A nanobody against a halobacterial hydrolase

A phenylalanine stands among acidic loops on the target, a hydrolase from Halobacteria. The structures and binding outcomes described here are all computed, and none is measured.

Target: MSVDYDSLAFERLGHASVRIETDDGTVVYVDPWSDVLEGEPGDGDVVFVTHDDFDHYDPDAIEAVAGKDATVAVYEDVDTADLTFDVVDLPYEGEVTVDGIDVRTVPAYNDPGGDHVDDDGEPFHADGEVIGLILDLEGTTVYVPSDTDFLPHHEGIRADVFVPPIGGHFTMDRHEAADFARSVEPELVLPVHYDTFDPIETDPEAFASDVEDAGIRVELF

Starting nanobody: EVQLVESGGGLVQPGGSLRLSCAASGFDISLYIMSWVRQAPGKGLEWIGRIYLPGTTVYNPSLESLVTISRDNSKNTLYLQMNSLRAEDTATYYCARGDPFRRYPIGGLNYWGQGTTVTVSS

Predicted structure:
């Protein structure tokens, strides 16, 4: 299902994999994953990868979506030895321009004092392992926070479109994500990263109601 | 306490088949990336393959036609099926627990079994 905002069209491939098409025909993928991808579209002009988890970094999916002259931009902590592409490294925190797209990267991780820990008490996403992306696409800012909790350094971040995980267990749950959405103050929220596995099953309609009560548009896509 | 116990090794003739088991305790095997790794006598560690949370498997390309990884979540057990065994497949075989999502190299796997030895010999 495609969702329009401003000059952008958003499509969720599934899970956390998102396709964005601009009015001028530029196609951007974020975190394509083979398990949710249909076929080999081969239409991507830019492919972004936020971290080295199997559901966010998938070389076969990257090859399937990438167009002939695609730019592949990957968080620098990801070991890309298994890609056949030259990659553009994205820093943990900073600003870069990728194929004419202004990108700001934001540290993403689980609160070290929080409950999103494995059986050994280690955070599922440690500081340094994940980035969020703020993409400037035709003057519209799109914030994909990736696998993170809502953290103090997120205060003051604003974007037009906000694409948060809501599944809990490994990332923010729908309640924490709603708080994050209220902090970002976007025009549109597009939730991702839920219902793919049993532990991240949630109530997306309840999330939407919670955020819409603050006057923010939500689309379940 | 996390424990991994491999079994099913032994002596097998060339061309034979063998199924190794790895019984896990102290964690849910279905929530972690699980790997099989082997070490031939006098050699370094060689990654065989891994199984992800959804059940998708990825193999070392040089071994892909000879091995199959599976698991039985109700028994909390990982399996390695090996076919058409050759003398060079003589090794100690280990299962190892990875992260739930992040792919660590062999040196980054924190939990290993003691191993089970397979000898392929006439």
């Amino acid at each position: 299902m495609s969702v329009d905002y401003d000059s952008l069209a958003f499509e969720r491939l599934g899970h956390a994999s998102v396709r964005i098409e601009t009015d001028d025909g530029t196609v951007v993928y974020v975190d394509p994953w083979s398990d949710v991808l249909e076929g080999e579209p081969g239409d991507g002009d830019v492919v972004f990868v936020t971290h080295d988890d199997f559901d966010h970094y998938d070389p076969d999916a990257i090859e399937a979506v990438a167009g002939k002259d695609a730019t592949v931009a990957v968080y620098e902590d990801v070991d890309t030895a298994d890609l056949t592409f030259d990659v553009v490294d994205l820093p943990y925190e900073g600003e870069v321009t990728v194929d004419g797209i202004d990108v700001r990267t934001v540290p993403a991780y689980n609160d070290p004092g929080g409950d999103h820990v494995d059986d050994d008490g280690e955070p599922f996403h440690a500081d340094g392992e994940v980035i969020g992306l703020i993409l400037d696409l035709e003057g519209t800012t799109v914030y994909v926070p990736s696998d993170t909790d809502f953290l103090p350094h997120h205060e003051g971040i604003r974007a037009d479109v906000f694409v948060p995980p809501i599944g809990g267990h490994f990332t923010m749950d729908r309640h924490e994500a709603a708080d994050f959405a209220r902090s970002v103050e976007p025009e549109l929220v597009l939730p991702v990263h839920y219902d793919t596995f049993d532990p991240i099953e949630t109530d997306p309609e309840a999330f939407a109601s919670d955020v819409e009560d603050a006057g923010i548009r939500v689309e379940l896509f | 306490e996390v424990q991994l116990v491999e079994s099913g090794g032994g002596l097998v003739q060339p061309g034979g088949s063998l199924r190794l088991s790895c019984a896990a305790s102290g964690f849910d095997i279905s929530l972690y990336i699980m790997s099989w790794v082997r070490q031939a006598p006098g050699k370094g560690l060689e990654w065989i393959g891994r199984i992800y949370l959804p059940g998708t498997t990825v193999y070392n390309p040089s071994l892909e036609s000879l091995v199959t990884i599976s698991r039985d979540n109700s028994k909390n057990t990982l399996y390695l099926q090996m076919n058409s065994l050759r003398a060079e497949d003589t090794a100690t075989y280990y299962c190892a627990r990875g992260d739930p999502f992040r792919r660590y190299p062999i040196g980054g796997l924190n939990y290993w079994g003691q191993g089970t030895t397979v000898t392929v010999s006439s």

Numbering runs sequentially along each chain, not by an antibody scheme, and that phenylalanine is target Phe54. Every mutation is in the binder, and each variant is made from the running best, initially the starting nanobody.

Leu53Tyr changes a CDR2 leucine resting on target Phe54, while Arg103Asn replaces a CDR3 arginine that pairs with target Asp52 and lies against Tyr57. Here the mutations sharply lower predicted binding. No reliable pose emerges, so added bulk and lost charge both remain possible causes.

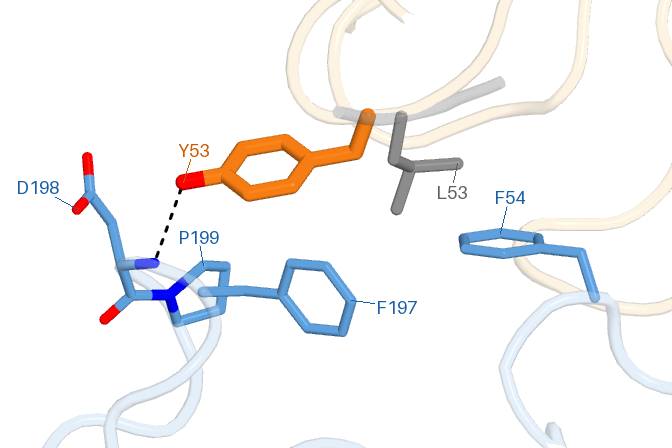
Leu53Tyr is shown with the old side chain gray, the new one orange, and target residues, including Phe54 and Phe197, blue. Each close-up shows one of several predicted models, with close polar atoms joined by dashes; some don't hold up in repeat predictions, and the text doesn't count them.

Ile29Phe alters a CDR1 residue with no steady contact, and Pro54Val replaces a CDR2 proline nestled against target Trp33, Phe54 and Phe197. Predicted affinity worsens greatly. The binder's placement becomes uncertain; the proline ring may suit that aromatic cluster, though either mutation could be responsible.

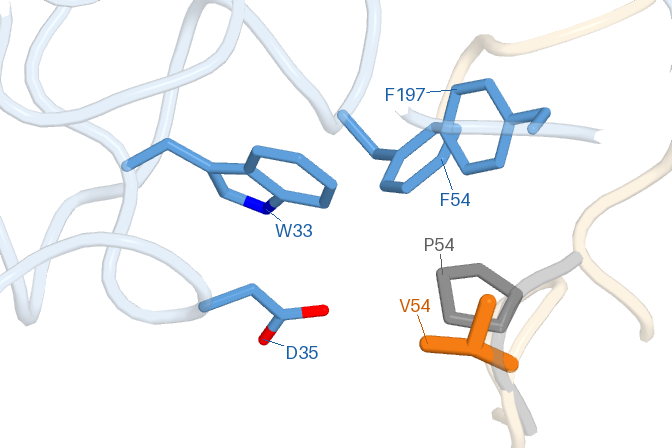
Pro54Val appears beside target Trp33, Phe54 and Phe197.

Arg97Asp reverses the charge of a CDR3 residue that forms a salt bridge with target Asp120. Judged against the running best, the variant's modelled hold is far looser. Its contacts cannot be assigned, but attraction has probably become repulsion between carboxylates.

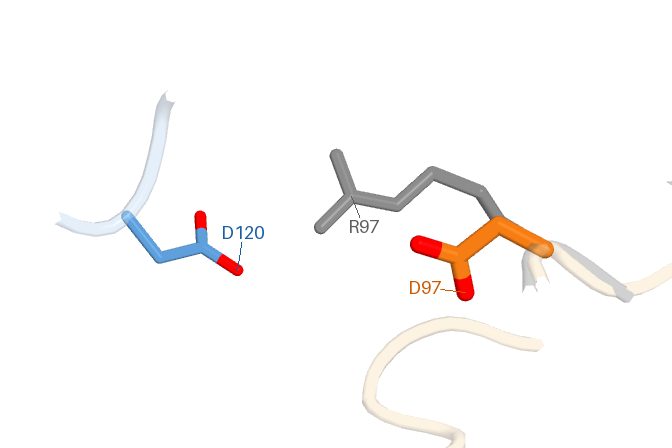
Arg97Asp is laid onto the earlier pose beside target Asp120.

Arg97His changes the same partner of Asp120. With it comes Arg102Tyr in CDR3, where arginine bridges to target Asp77, touches Asp52 and Glu129, and hydrogen-bonds to the Glu129 backbone. With this pair, predicted binding suffers badly. No convincing complex forms, plausibly because largely neutral rings replace positive charges facing an acidic surface.

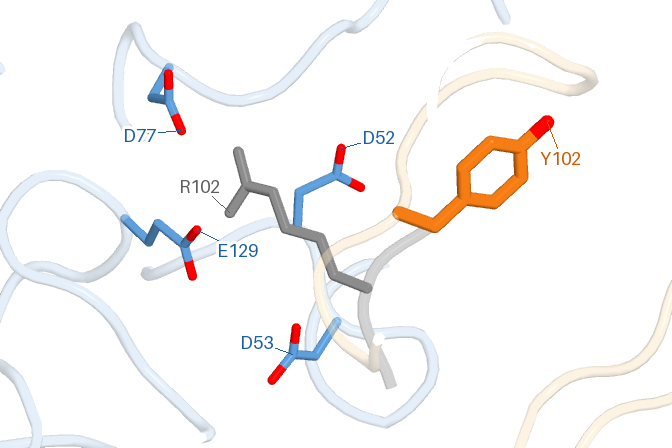
Arg102Tyr is laid onto the earlier pose near target Asp52, Asp77 and Glu129.

Tyr32His replaces a CDR1 tyrosine that hydrogen-bonds to both the side chain and backbone of target Asp119. Here the mutation greatly lowers expected binding. The pose is unresolved, but histidine may be too short to reproduce the tyrosine's bonds.

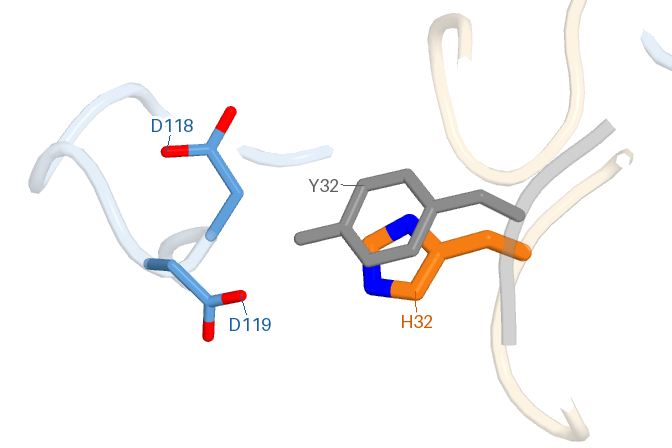
Tyr32His is drawn with target Asp118 and Asp119.

Phe101Trp enlarges a CDR3 residue that contacts target Asp53, Phe54, Asp55, Phe170 and Phe197 and shares a backbone hydrogen bond with Phe54. Alongside it, Arg103Ala trims the arginine that meets target Asp52 and Tyr57. Computed affinity falls steeply. Without a dependable pose, crowding by the indole cannot be distinguished from loss of the arginine.

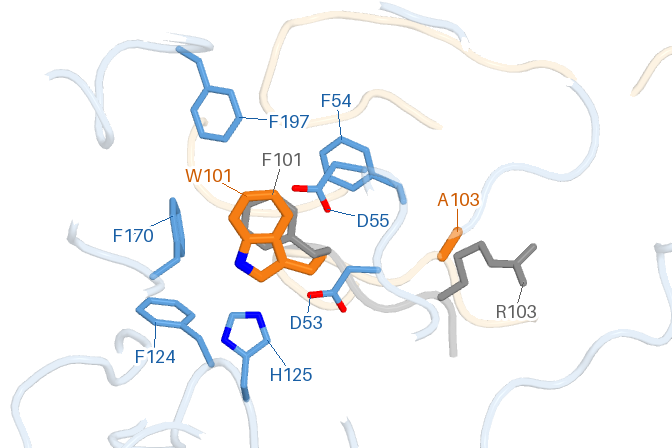
Phe101Trp and Arg103Ala are shown with target residues including Phe54, Phe170 and Phe197.

Arg103Ser shortens that same arginine, while Tyr111Gln replaces a CDR3 tyrosine that leans on target Asp120 and hydrogen-bonds to it. Against the running best, the predicted hold is looser. No trustworthy arrangement emerges; the smaller polar side chains may fail to reach the target's aspartates.

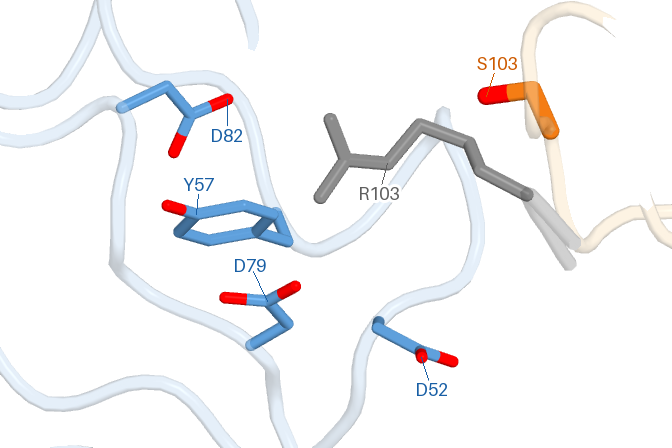
Arg103Ser appears with target Asp52, Tyr57, Asp79 and Asp82.

Pro54Arg puts a long, charged side chain where proline meets target Trp33, Phe54 and Phe197. Modelled binding suffers severely. The binder has no settled position, and this result, like the valine variant, suggests that the aromatic cluster prefers a compact, rigid ring.

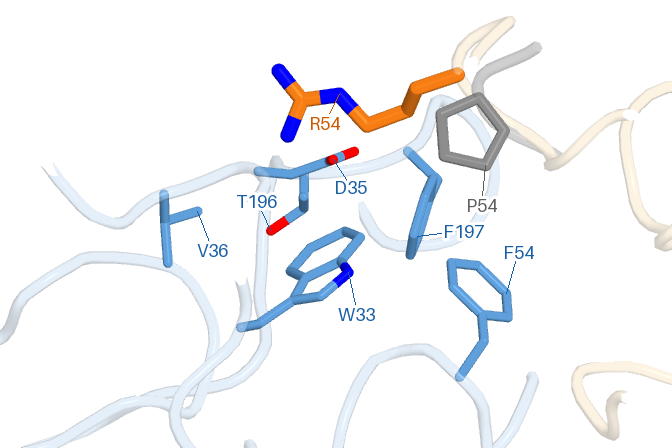
Pro54Arg is drawn near target Trp33, Asp35, Phe54 and Phe197.

Tyr32His now accompanies Phe101Leu, changing both the partner of target Asp119 and the ring lying against target Phe54, Phe170 and Phe197. Here the pair lowers predicted binding. His32 only grazes Asp119, and binder Arg103 loses its salt bridge. Leu101 keeps the backbone bond and contacts target Asp53, Phe124 and Phe170. Since Tyr32His alone fares worse still, histidine is the likelier liability.

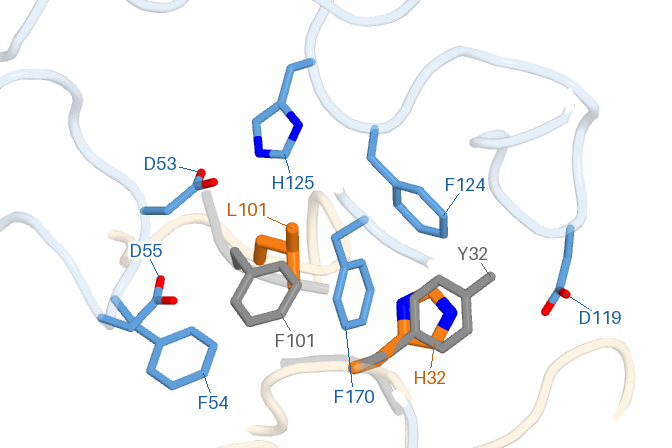
Phe101Leu and Tyr32His are shown with target Phe54, Asp119, Phe124 and Phe170.

Arg102Lys changes the arginine contacting target Asp52, Asp77 and Glu129, and Tyr104Arg replaces a CDR3 tyrosine that just brushes Glu129. Predicted affinity improves, and both mutations enter the running best. Lys102 trades the Asp77 salt bridge for bridges to target Asp52 and Asp53, while Arg104 makes no steady contact. Elsewhere in the binder, Phe27 gains contact with target Asp119 and Leu53 with Phe170, and Asp99 no longer sits close to the like-charged target Asp118. Binder Phe101 loses Phe197, and Arg103 its bridge to Asp52. Lysine's compact charged tip may fit better between the aspartates, although the added charge of Arg104 could also help.

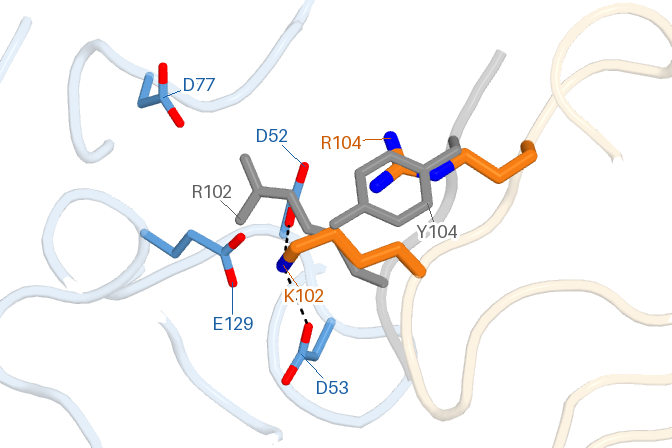
Arg102Lys and Tyr104Arg appear with target Asp52, Asp53, Asp77 and Glu129.

Ile33Trp enlarges a CDR1 residue now scarcely touching target Phe54, and Phe101Glu puts an acid where the ring meets target Asp53, Phe54 and Phe170. Judged against the running best, the computed hold is far looser. No credible pose remains. A carboxylate probably fits poorly among aromatic rings and aspartates, and tryptophan may add crowding.

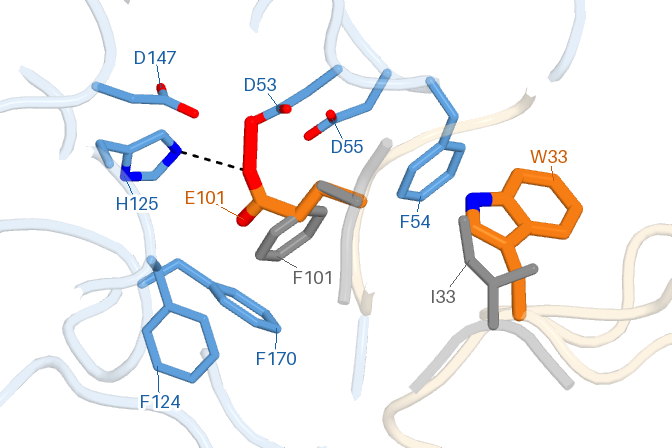
Phe101Glu and Ile33Trp are drawn with target Asp53, Phe54, Asp55 and Phe170.

Phe101Leu alone replaces that ring, again beside target Asp53, Phe54 and Phe170. Predicted binding improves, and the variant becomes the running best. Leucine preserves those contacts and the backbone bond and adds target His125, though binder Phe27 loses touch with Asp119 and Arg103 with Phe54. A smaller, branched hydrophobic side chain seems to fit this recess more comfortably.

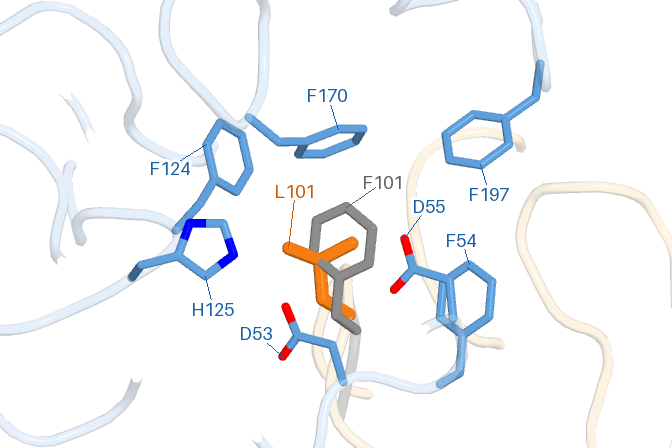
Phe101Leu is shown among target Asp53, Phe54, His125 and Phe170.

Val58Asp in CDR2 and Asp99His in CDR3 change residues with no steady target contact. Here the mutations raise expected binding, and both are carried forward. Asp58 still has no regular partner, and His99 merely grazes target Phe124. Binder Arg103 regains target Phe54 but loses a hydrogen bond to the Asp52 backbone, and Lys102 stops resting against target Glu129. These contacts do not explain the gain, though removing an acid from CDR3 may ease repulsion.

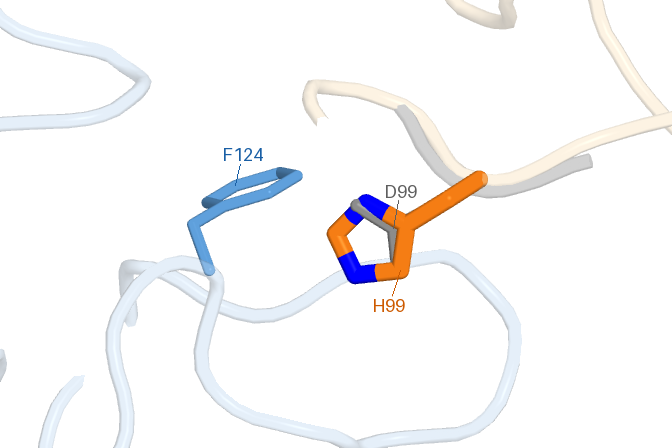
Asp99His appears beside target Phe124.

Leu53Val shortens the residue lying against target Phe54 and Phe170, while Arg97His replaces the arginine paired with target Asp120. Against the running best, the modelled hold is looser. Val53 touches Phe54 and Phe197, His97 has no steady partner, and binder Leu101 loses target His125. The missing salt bridge is a likely cause, consistent with the other replacements of Arg97, though valine may contribute.

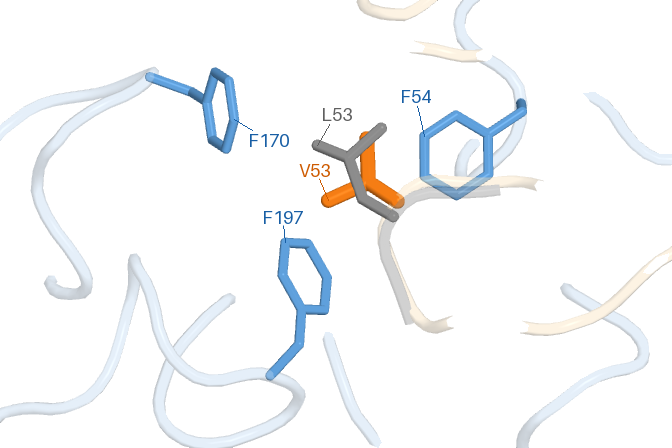
Leu53Val is drawn with target Phe54, Phe170 and Phe197.

The best design overall carries Val58Asp, Asp99His, Phe101Leu, Arg102Lys and Tyr104Arg. Its interface is confidently modelled, and it is predicted to bind far better than the start.

Final nanobody: EVQLVESGGGLVQPGGSLRLSCAASGFDISLYIMSWVRQAPGKGLEWIGRIYLPGTTDYNPSLESLVTISRDNSKNTLYLQMNSLRAEDTATYYCARGHPLKRRPIGGLNYWGQGTTVTVSS

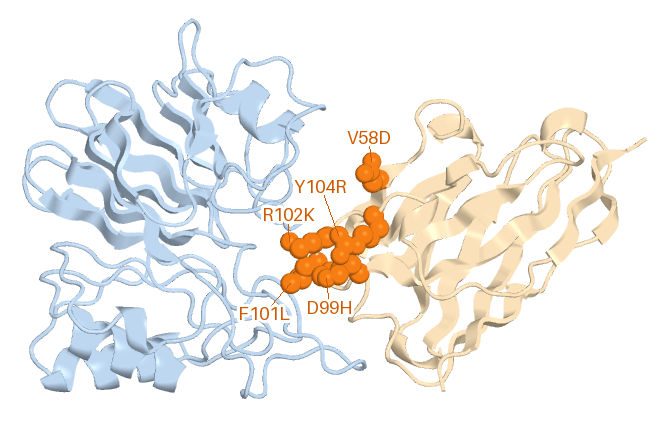
The final complex shows the target in pale blue and the binder in pale orange, with side chains that differ from the start as orange spheres.

The predictions favor compact hydrophobic residues against this target's aromatic patch: binder Leu53 on Phe54 and Phe170, Pro54 among Trp33, Phe54 and Phe197, and Leu101 against Phe124, His125 and Phe170, its backbone bonded to Phe54. For the target's acids, they favor hydrogen-bond donors and positive charges: binder Tyr32 for Asp119, Arg97 for Asp120, and Lys102 for Asp52, Asp53 and Glu129. Binder Arg103 also seems worth keeping, although it is only ever changed alongside another residue. The clearest choices to avoid are histidine at 32, arginine at 54 and an acid at 97, while paired mutations also argue against tryptophan or glutamate at 101.